Interviewer: The target is a bacterial GCN5-related N-acetyltransferase.

Target sequence: MNSPLPSNLELEAVRLKFEKIIHAEPGGELVPYFHFRIIIKNGTDVGHINFKVGNTRHIIMCVGHIGFEIEEKYRGNAYAYYACKALKPLILQHFKKIILTSDPENRPSLKTIEKLGARYLEEIEVPPDDPSYKSGSLRKKRFEWVL

Starting minibinder sequence: MPSPSSSSSPASPAERAEALELARESARELRRGASNDDGEFDDRVQRAYRFLERRLPPAFFAVVRDALRRLLREAREERNRR

Predicted structure:
């Protein structure tokens, strides 16, 4: 998509500050993705959220379209949930539904995905040729989030 | 005259030490946080593997790759138990 970013990606406790587009290396399976800082009302940067604009097997099966991290001391405030919802205007420029994934025992990540209301699809074994396997991941739960 | 070189690879001993430290740093990063950032993390690990593969003899790269994958699997298990 060549359109400009939506202005003011925000919801409730958070706003998303665009930082950069991270480009995939030639021959890699990851596509270019948007990288945002997650800023709360008092201006504190509490983490990041990424949006991957593509439908490679790696994205669809193993890592999903969104990745996020909330710094440990700011967890427990639903900031990842708000950040995912704040991203909706940008996601809707590209997709009506996206994939979210998580390690099956990553409870904070699963709690966020469930709070978004994403539909559970399946649990898979990570294929040995996927970058996630090479990074030590053995299984993923897959979800579909209809926006 | 004897050569102190341990191999005919393009990687120096310093580059080999740097590669192992990079692998350990990746495992520490994963252990540190409960996050859903696997795509970006996988990309960083993939870049590290490509860097090491181009610098290390193939047999040694295979050893480093397998060790790192085990360390990262252990780190994920530790993260998930929290």
């Amino acid at each position: 998509m060549n359109s400009p970013l939506p202005s003011n990606l925000e919801l409730e406790a958070v706003r998303l500050k665009f930082e950069k587009i991270i480009h995939a290396e030639p021959g890699g399976e990851l596509v270019p993705y948007f990288h945002f800082r997650i800023i709360i009302k008092n201006g504190t940067d509490v983490g990041h959220i990424n949006f991957k604009v593509g439908n490679t097997r790696h994205i669809i099966m193993c890592v999903g379209h969104i990745g996020f991290e909330i710094e440990e001391k700011y967890r427990g405030n639903a900031y990842a949930y708000y950040a995912c919802k704040a991203l909706k205007p940008l996601i809707l420029q590209h997709f009506k539904k996206i994939i979210l994934t998580s390690d099956p025992e990553n409870r904070p990540s699963l709690k966020t995905i469930e709070k978004l209301g994403a539909r559970y699809l399946e649990e898979i074994e990570v294929p040995p040729d996927d970058p996630s396997y090479k990074s030590g991941s053995l299984r993923k739960k897959r979800f579909e989030w209809v926006l | 005259m004897p050569s102190p070189s341990s191999s005919s690879s393009p990687a120096s001993p310093a580059e080999r030490a740097e590669a192992l430290e990079l692998a350990r740093e990746s495992a520490r990063e994963l252990r540190r946080g409960a996050s859903n950032d696997d795509g970006e993390f996988d990309d960083r690990v993939q870049r590290a593997y490509r860097f090491l593969e181009r610098r290390l003899p193939p047999a040694f790269f295979a050893v480093v790759r397998d060790a790192l994958r085990r360390l990262l699997r252990e780190a994920r298990e530790e993260r998930n138990r929290r």

Designer: Every structure and binding outcome here is a computational prediction, not an assay result.

Interviewer: The first variant has asparagine in place of the binder's Val45, which rests against target Ser135 from helix 2. How does it stack up against the starting design?

Designer: Roughly level in predicted binding. Asn45 hydrogen-bonds to Ser135, apparently an even trade for the valine's packing. The starting sequence remains the working design.

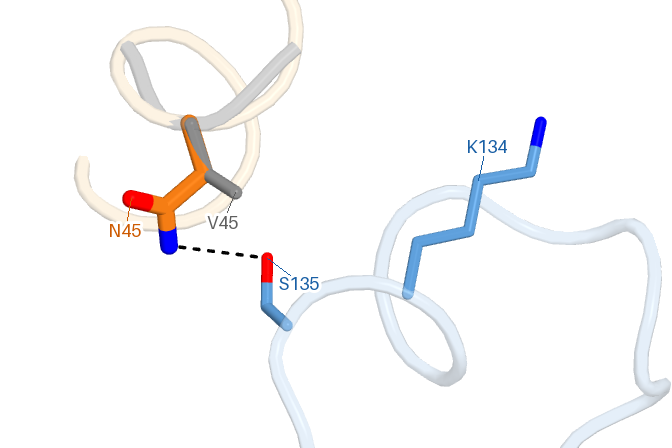
Asparagine (orange) in place of Val45 (gray), with target Lys134 and Ser135 in blue. Each close-up shows one of several predicted models, with close polar atoms joined by dashes; the text counts only contacts that most of the models share.

Interviewer: Next come glutamine in place of Gly33 and isoleucine in place of Asp37. The glycine, in helix 1, grazes target Arg75, while the loop aspartate hydrogen-bonds to target His48 and Asn50. Is this a tighter or a looser binder?

Designer: Looser, by prediction. Gln33 makes no lasting contact, and Ile37 only brushes target Lys140. Isoleucine's side chain cannot replace those hydrogen bonds, a plausible cause, though the glycine swap could also contribute.

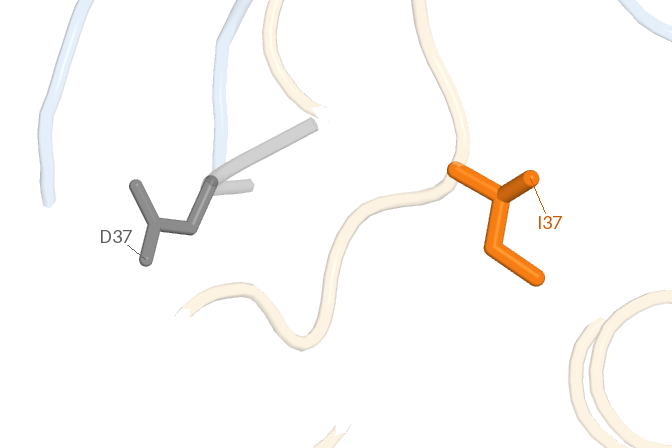
Isoleucine in place of Asp37, with the old binder laid onto the new pose.

Interviewer: Binder Asp38, in helix 2, forms a salt bridge with target Lys140 and lies near target Asp103. Is binding preserved, improved or reduced with glutamate in its place?

Designer: Preserved, in the model. Glu38 only skims target Val63 and Lys140, which suggests the salt bridge is dispensable. Asp38 stays.

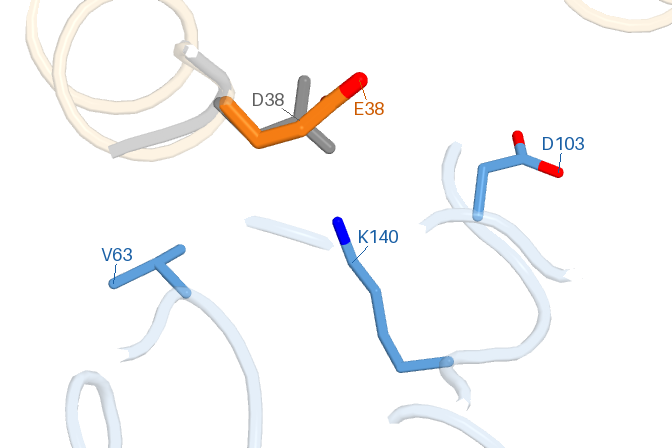
Glutamate in place of Asp38, with target Val63, Asp103 and Lys140.

Interviewer: Binder Asp42, also in helix 2, nestles against target His58, Pro131 and Ser132, and hydrogen-bonds to Ser132 and Ser135. How does glutamate in its place compare with the working design?

Designer: It is predicted to fall behind. Glu42 bonds to His58 and Ser132, but loses Pro131, Ser135 and the bond to Ser132's backbone. With the charge unchanged, the extra length probably spoils a close fit.

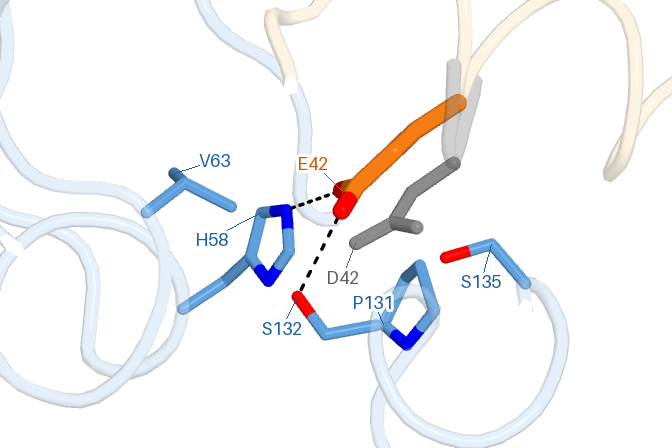
Glutamate in place of Asp42, with target His58, Pro131, Ser132 and Ser135.

Interviewer: Now take lysine in place of Arg76, in helix 3. The arginine forms a salt bridge with target Asp103, bonds to the backbone of Ser135, touches Gly136 and Ser137, and sits near Lys140. Tighter or looser?

Designer: Tighter, as computed, and Lys76 joins the working design. It lies against Ser135 and Gly136, without the salt bridge or the close approach to Lys140. Relief of that repulsion between positive charges may outweigh the lost bonds.

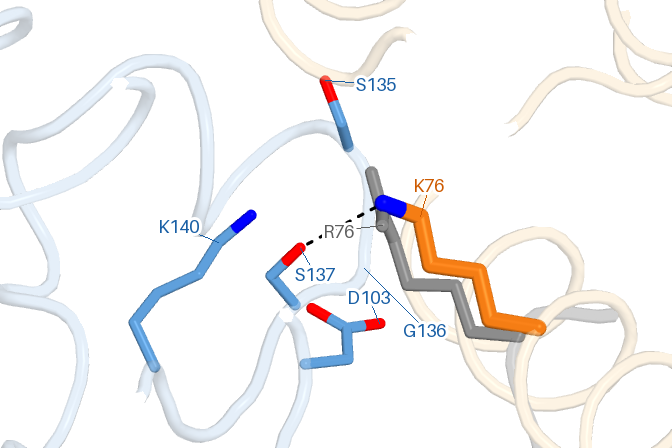
Lysine in place of Arg76, with target Asp103, Ser135, Gly136, Ser137 and Lys140.

Interviewer: Binder Gly39, in helix 2, only just reaches target Lys52 and Val63. What happens to binding with alanine in its place?

Designer: Predicted binding is preserved. The added methyl group meets target Leu30, Lys52 and Val63, so there seems to be room for it but little reward. Gly39 stays.

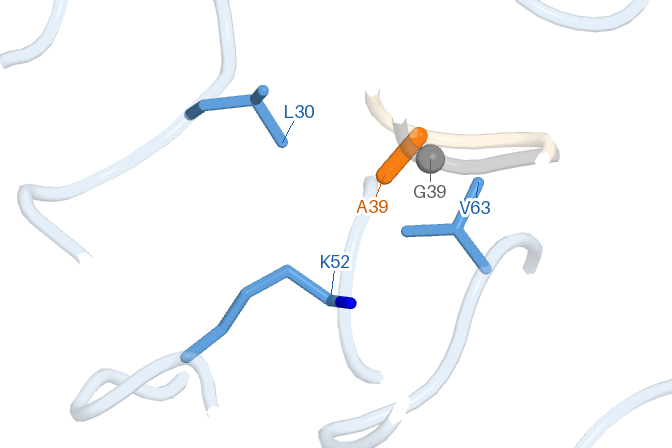
Alanine in place of Gly39, with target Leu30, Lys52 and Val63.

Interviewer: Near the end of helix 3, binder Asn80 touches target Glu105. How does the variant with tyrosine in its place stack up?

Designer: Ahead in predicted binding, so Tyr80 is carried forward. It hydrogen-bonds to target Asp103 and lies across Asp103, Glu105 and Asn106. The broad ring probably covers this loop better, even though binder Arg79 loses its salt bridge to Asp103.

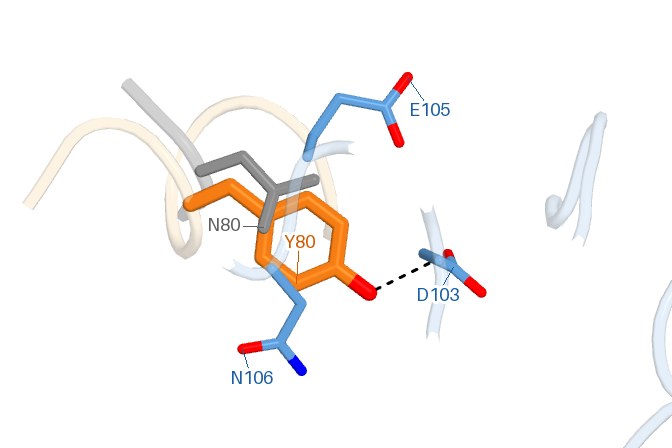
Tyrosine in place of Asn80, with target Asp103, Glu105 and Asn106.

Interviewer: Consider glutamate in place of Arg50 with aspartate in place of Arg69. From helices 2 and 3, these arginines bond to the target backbone at Gly27 and Tyr133, respectively. Is the variant tighter or looser?

Designer: Far looser, the prediction says. Glu50 hardly reaches target Glu25, Asp69 has no stable partner, and binder Tyr49 loses its bond to the backbone of target Lys134. Carboxylates cannot donate hydrogen bonds as arginine does, and Glu25 may repel Glu50, but the two swaps' effects cannot be separated.

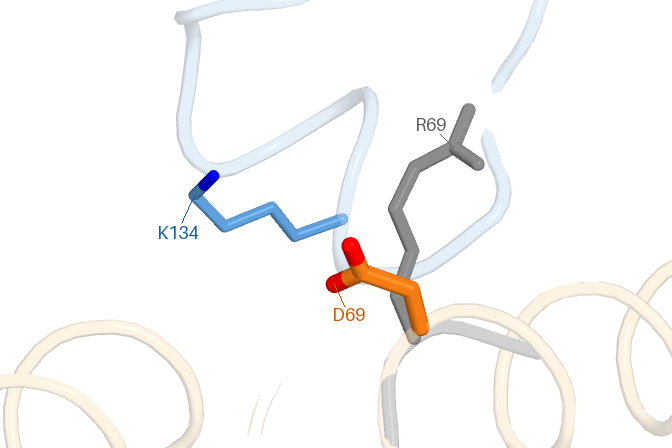
Aspartate in place of Arg69, with target Lys134 and the old binder laid onto the new pose.

Interviewer: In the working design, Glu40 of helix 2 hydrogen-bonds to target His35, His48 and Asn50. Is binding preserved, improved or reduced with asparagine in its place?

Designer: Greatly reduced, in the model. Asn40 makes only glancing contact with target Tyr33 and Asn50. Shorter and uncharged, it seems unable to engage this polar cluster on the target's strands.

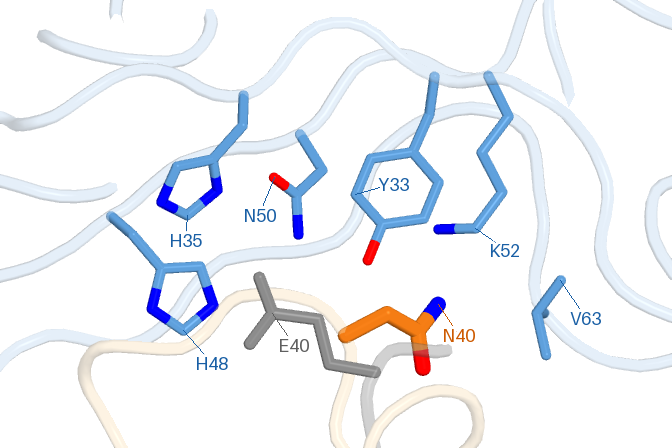
Asparagine in place of Glu40, with target Tyr33, His35, His48 and Asn50.

Interviewer: Return to binder Asp42, with its bonds to target Ser132 and Ser135. Where does histidine in its place stand against the working design?

Designer: Behind it, by prediction. His42 keeps target Pro131 and the Ser135 bond but loses His58 and Ser132. Together with the glutamate result, this suggests a site suited to a short carboxylate.

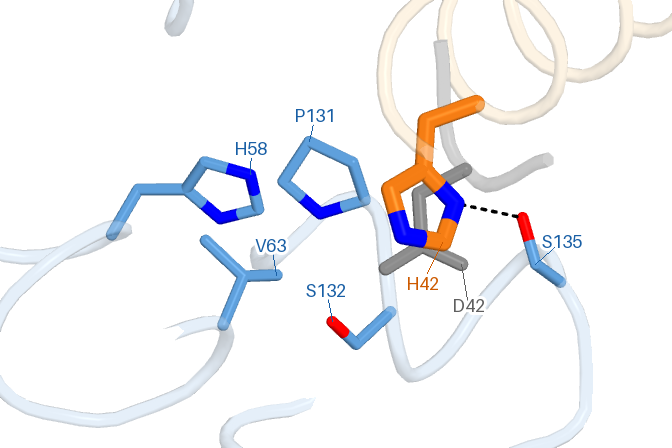
Histidine in place of Asp42, with target His58, Pro131, Ser132 and Ser135.

Interviewer: And glutamine in place of Tyr80, whose ring spans target Asp103, Glu105 and Asn106? Tighter or looser?

Designer: It is expected to be looser. Gln80 still bonds to Asp103 and touches Asn106, but loses Glu105. Since the hydrogen bond survives, tyrosine's advantage likely comes from the surface its ring covers.

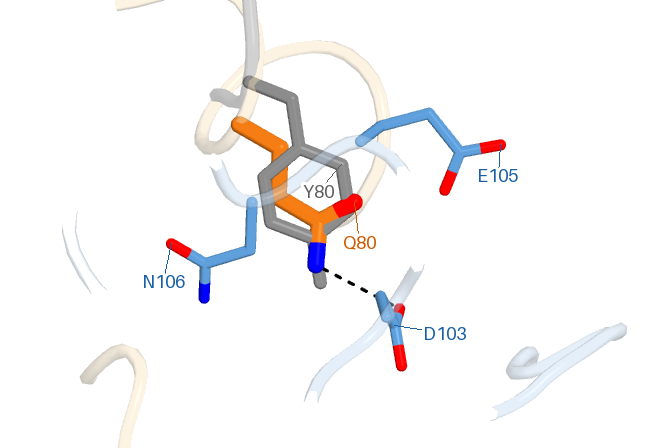
Glutamine in place of Tyr80, with target Asp103, Glu105 and Asn106.

Interviewer: Binder Leu72, in helix 3, sits against target Ser135. How does binding respond to arginine in its place?

Designer: Predicted binding is sharply reduced. The model cannot place this binder reliably, so there are no contacts to interpret. One possibility is that a long, charged side chain fits poorly where leucine meets the target's loop.

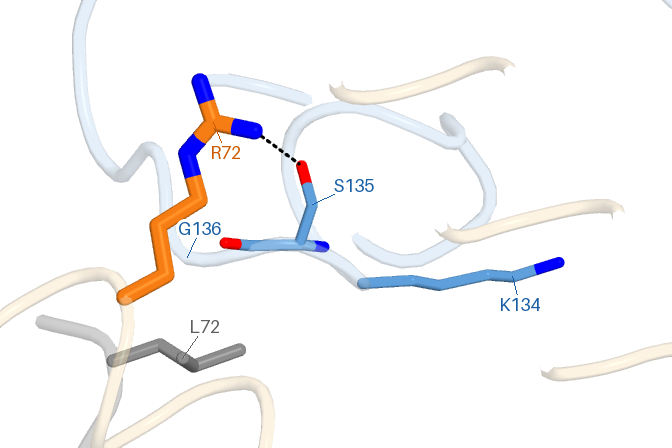
Arginine in place of Leu72, with target Lys134, Ser135 and Gly136.

Interviewer: Another variant has methionine in place of both Ala34 and Gln46. The loop alanine has no regular target contact, and the glutamine, in helix 2, touches target Pro131. How does it stack up?

Designer: Ahead, as computed, and both swaps enter the working design. Met34 still has no target partner, while Met46 lies against Pro131 and target Lys134. A flexible, nonpolar chain should suit the proline ring and lysine's hydrocarbon stem, although neither swap can be credited alone.

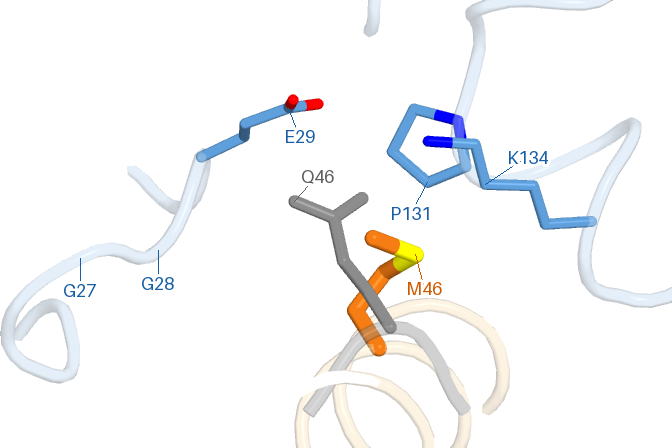
Methionine in place of Gln46, with target Gly27, Gly28, Glu29, Pro131 and Lys134.

Interviewer: Binder Phe41, in helix 2, leans on target Ser135. Does valine in its place make a tighter or a looser binder?

Designer: A looser one, in the prediction. Val41 scarcely reaches Ser135. The smaller side chain probably leaves a gap, and valine's branching also tends to suit helices less well.

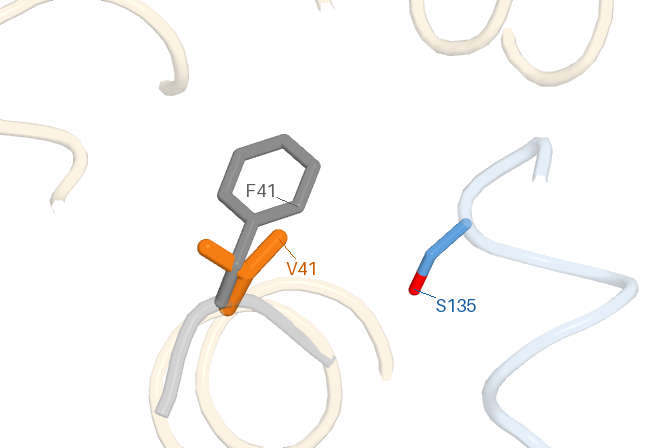
Valine in place of Phe41, with target Ser135.

Interviewer: Binder Asp66, in helix 3, makes no consistent contact with the target. Is binding preserved, improved or reduced with glutamate in its place?

Designer: Preserved, as modelled. Glu66 also stays clear of the target and carries the same charge, so the interface presumably changes little. Asp66 stays.

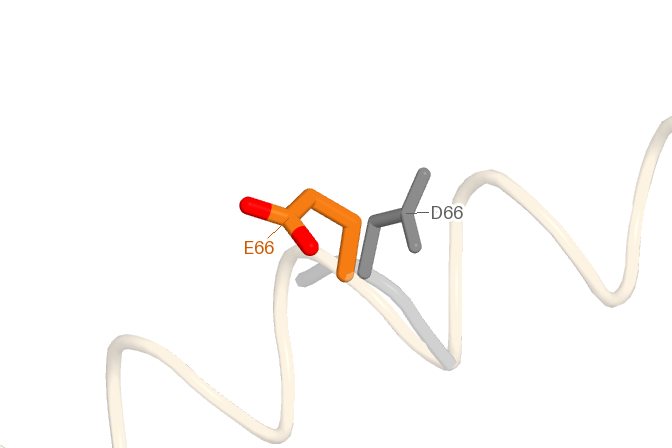
Glutamate in place of Asp66, with no target residue near enough to draw.

Interviewer: Next are alanine in place of Ser7 and glycine in place of Asn36, both in loops. The serine has no settled contact, while the asparagine bonds to target Glu69 through both backbone and side chain. How does this compare with the working design?

Designer: It trails in predicted binding. Ala7 remains unengaged, and Gly36 keeps only the backbone bond. Binder Asp37 also shifts from target His48 and Asn50 toward Ser102 and Asp103. Glycine may leave this loop too flexible, though its effect is not isolated.

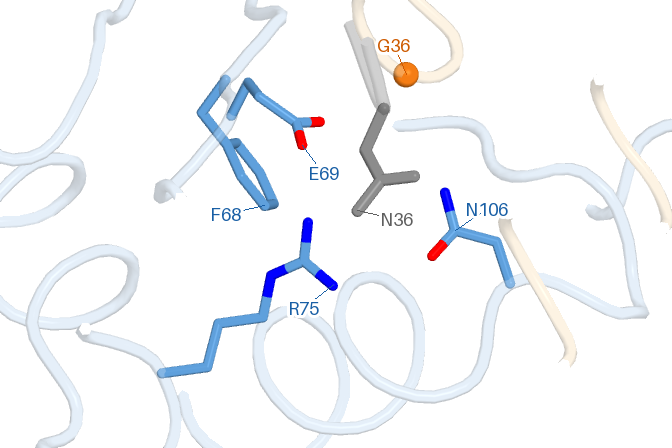
Glycine in place of Asn36, with target Phe68, Glu69, Arg75 and Asn106.

Interviewer: What about valine in place of Asp43 with alanine in place of Lys76? The helix 2 aspartate touches target Leu30 and bonds to Tyr33, and the lysine rests on target Ser135 and Gly136. Tighter or looser?

Designer: Much looser, by prediction. Val43 meets target Ala24, Pro26 and Tyr33 without the hydrogen bond, Ala76 loses touch with the target, and binder Asp37 again leaves its partners. The new packing apparently cannot offset these losses, but either swap could be responsible.

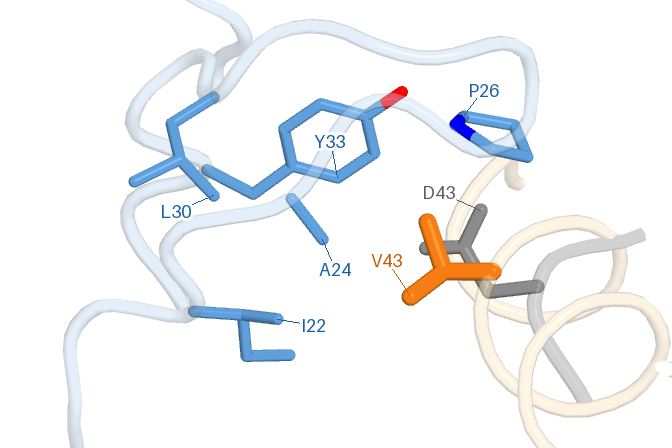
Valine in place of Asp43, with target Ile22, Ala24, Pro26, Leu30 and Tyr33.

Interviewer: In helix 2, take glycine in place of Glu40 and arginine in place of Tyr49. The glutamate now bonds to target His48, and the tyrosine lies along target Lys134 and bonds to its backbone. What becomes of binding?

Designer: It is predicted to drop steeply. Gly40 merely grazes target Tyr33. Arg49 still touches Lys134, but loses the backbone bond and brings two positive charges together. Both swaps may hurt, and the earlier asparagine variant suggests that losing Glu40 is costly by itself.

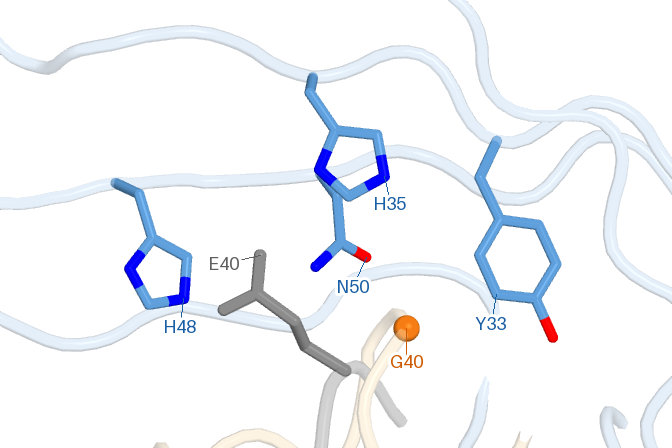
Glycine in place of Glu40, with target Tyr33, His35, His48 and Asn50.

Interviewer: Which design comes out best overall?

Designer: The one with methionine in place of Ala34 and Gln46, lysine in place of Arg76 and tyrosine in place of Asn80. It is predicted to bind far better than the start, with a confidently modelled interface.

Final sequence: MPSPSSSSSPASPAERAEALELARESARELRRGMSNDDGEFDDRVMRAYRFLERRLPPAFFAVVRDALRRLLREAKEERYRR

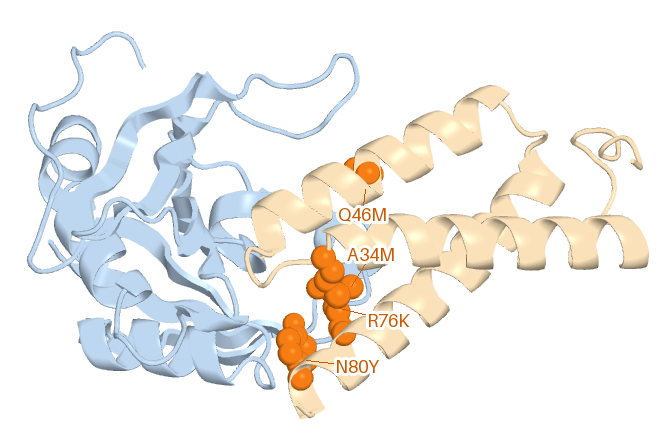
The final complex, with the target pale blue, the binder pale orange and the changed side chains as orange spheres.

Interviewer: So what does this target want from a binder?

Designer: Along the target's strands, the predictions favor polar side chains with the reach to hydrogen-bond: binder Glu40 and probably Asp37 facing target His48 and Asn50. Paired swaps also point, less firmly, to binder Asn36 at target Glu69 and binder Asp43 at target Tyr33.

Around the target loop from Pro131 to Gly136, they favor a short acid at binder position 42, bulky nonpolar residues at 41 and 72, and lysine over arginine at 76. The binder's Met46, Tyr49 and Arg69 line that loop too, though their evidence comes from paired swaps. At the target loop from Asp103 to Asn106, a tyrosine ring at binder position 80 does better than either amide.

The predictions argue against lengthening the binder's Asp42, shortening Glu40, shrinking Phe41, putting arginine at 72, or reversing the charges at 50 and 69 together. Binder positions 38, 39, 45 and 66 tolerate the modest swaps tried, and an added hydrogen bond or contact does not by itself mean tighter predicted binding.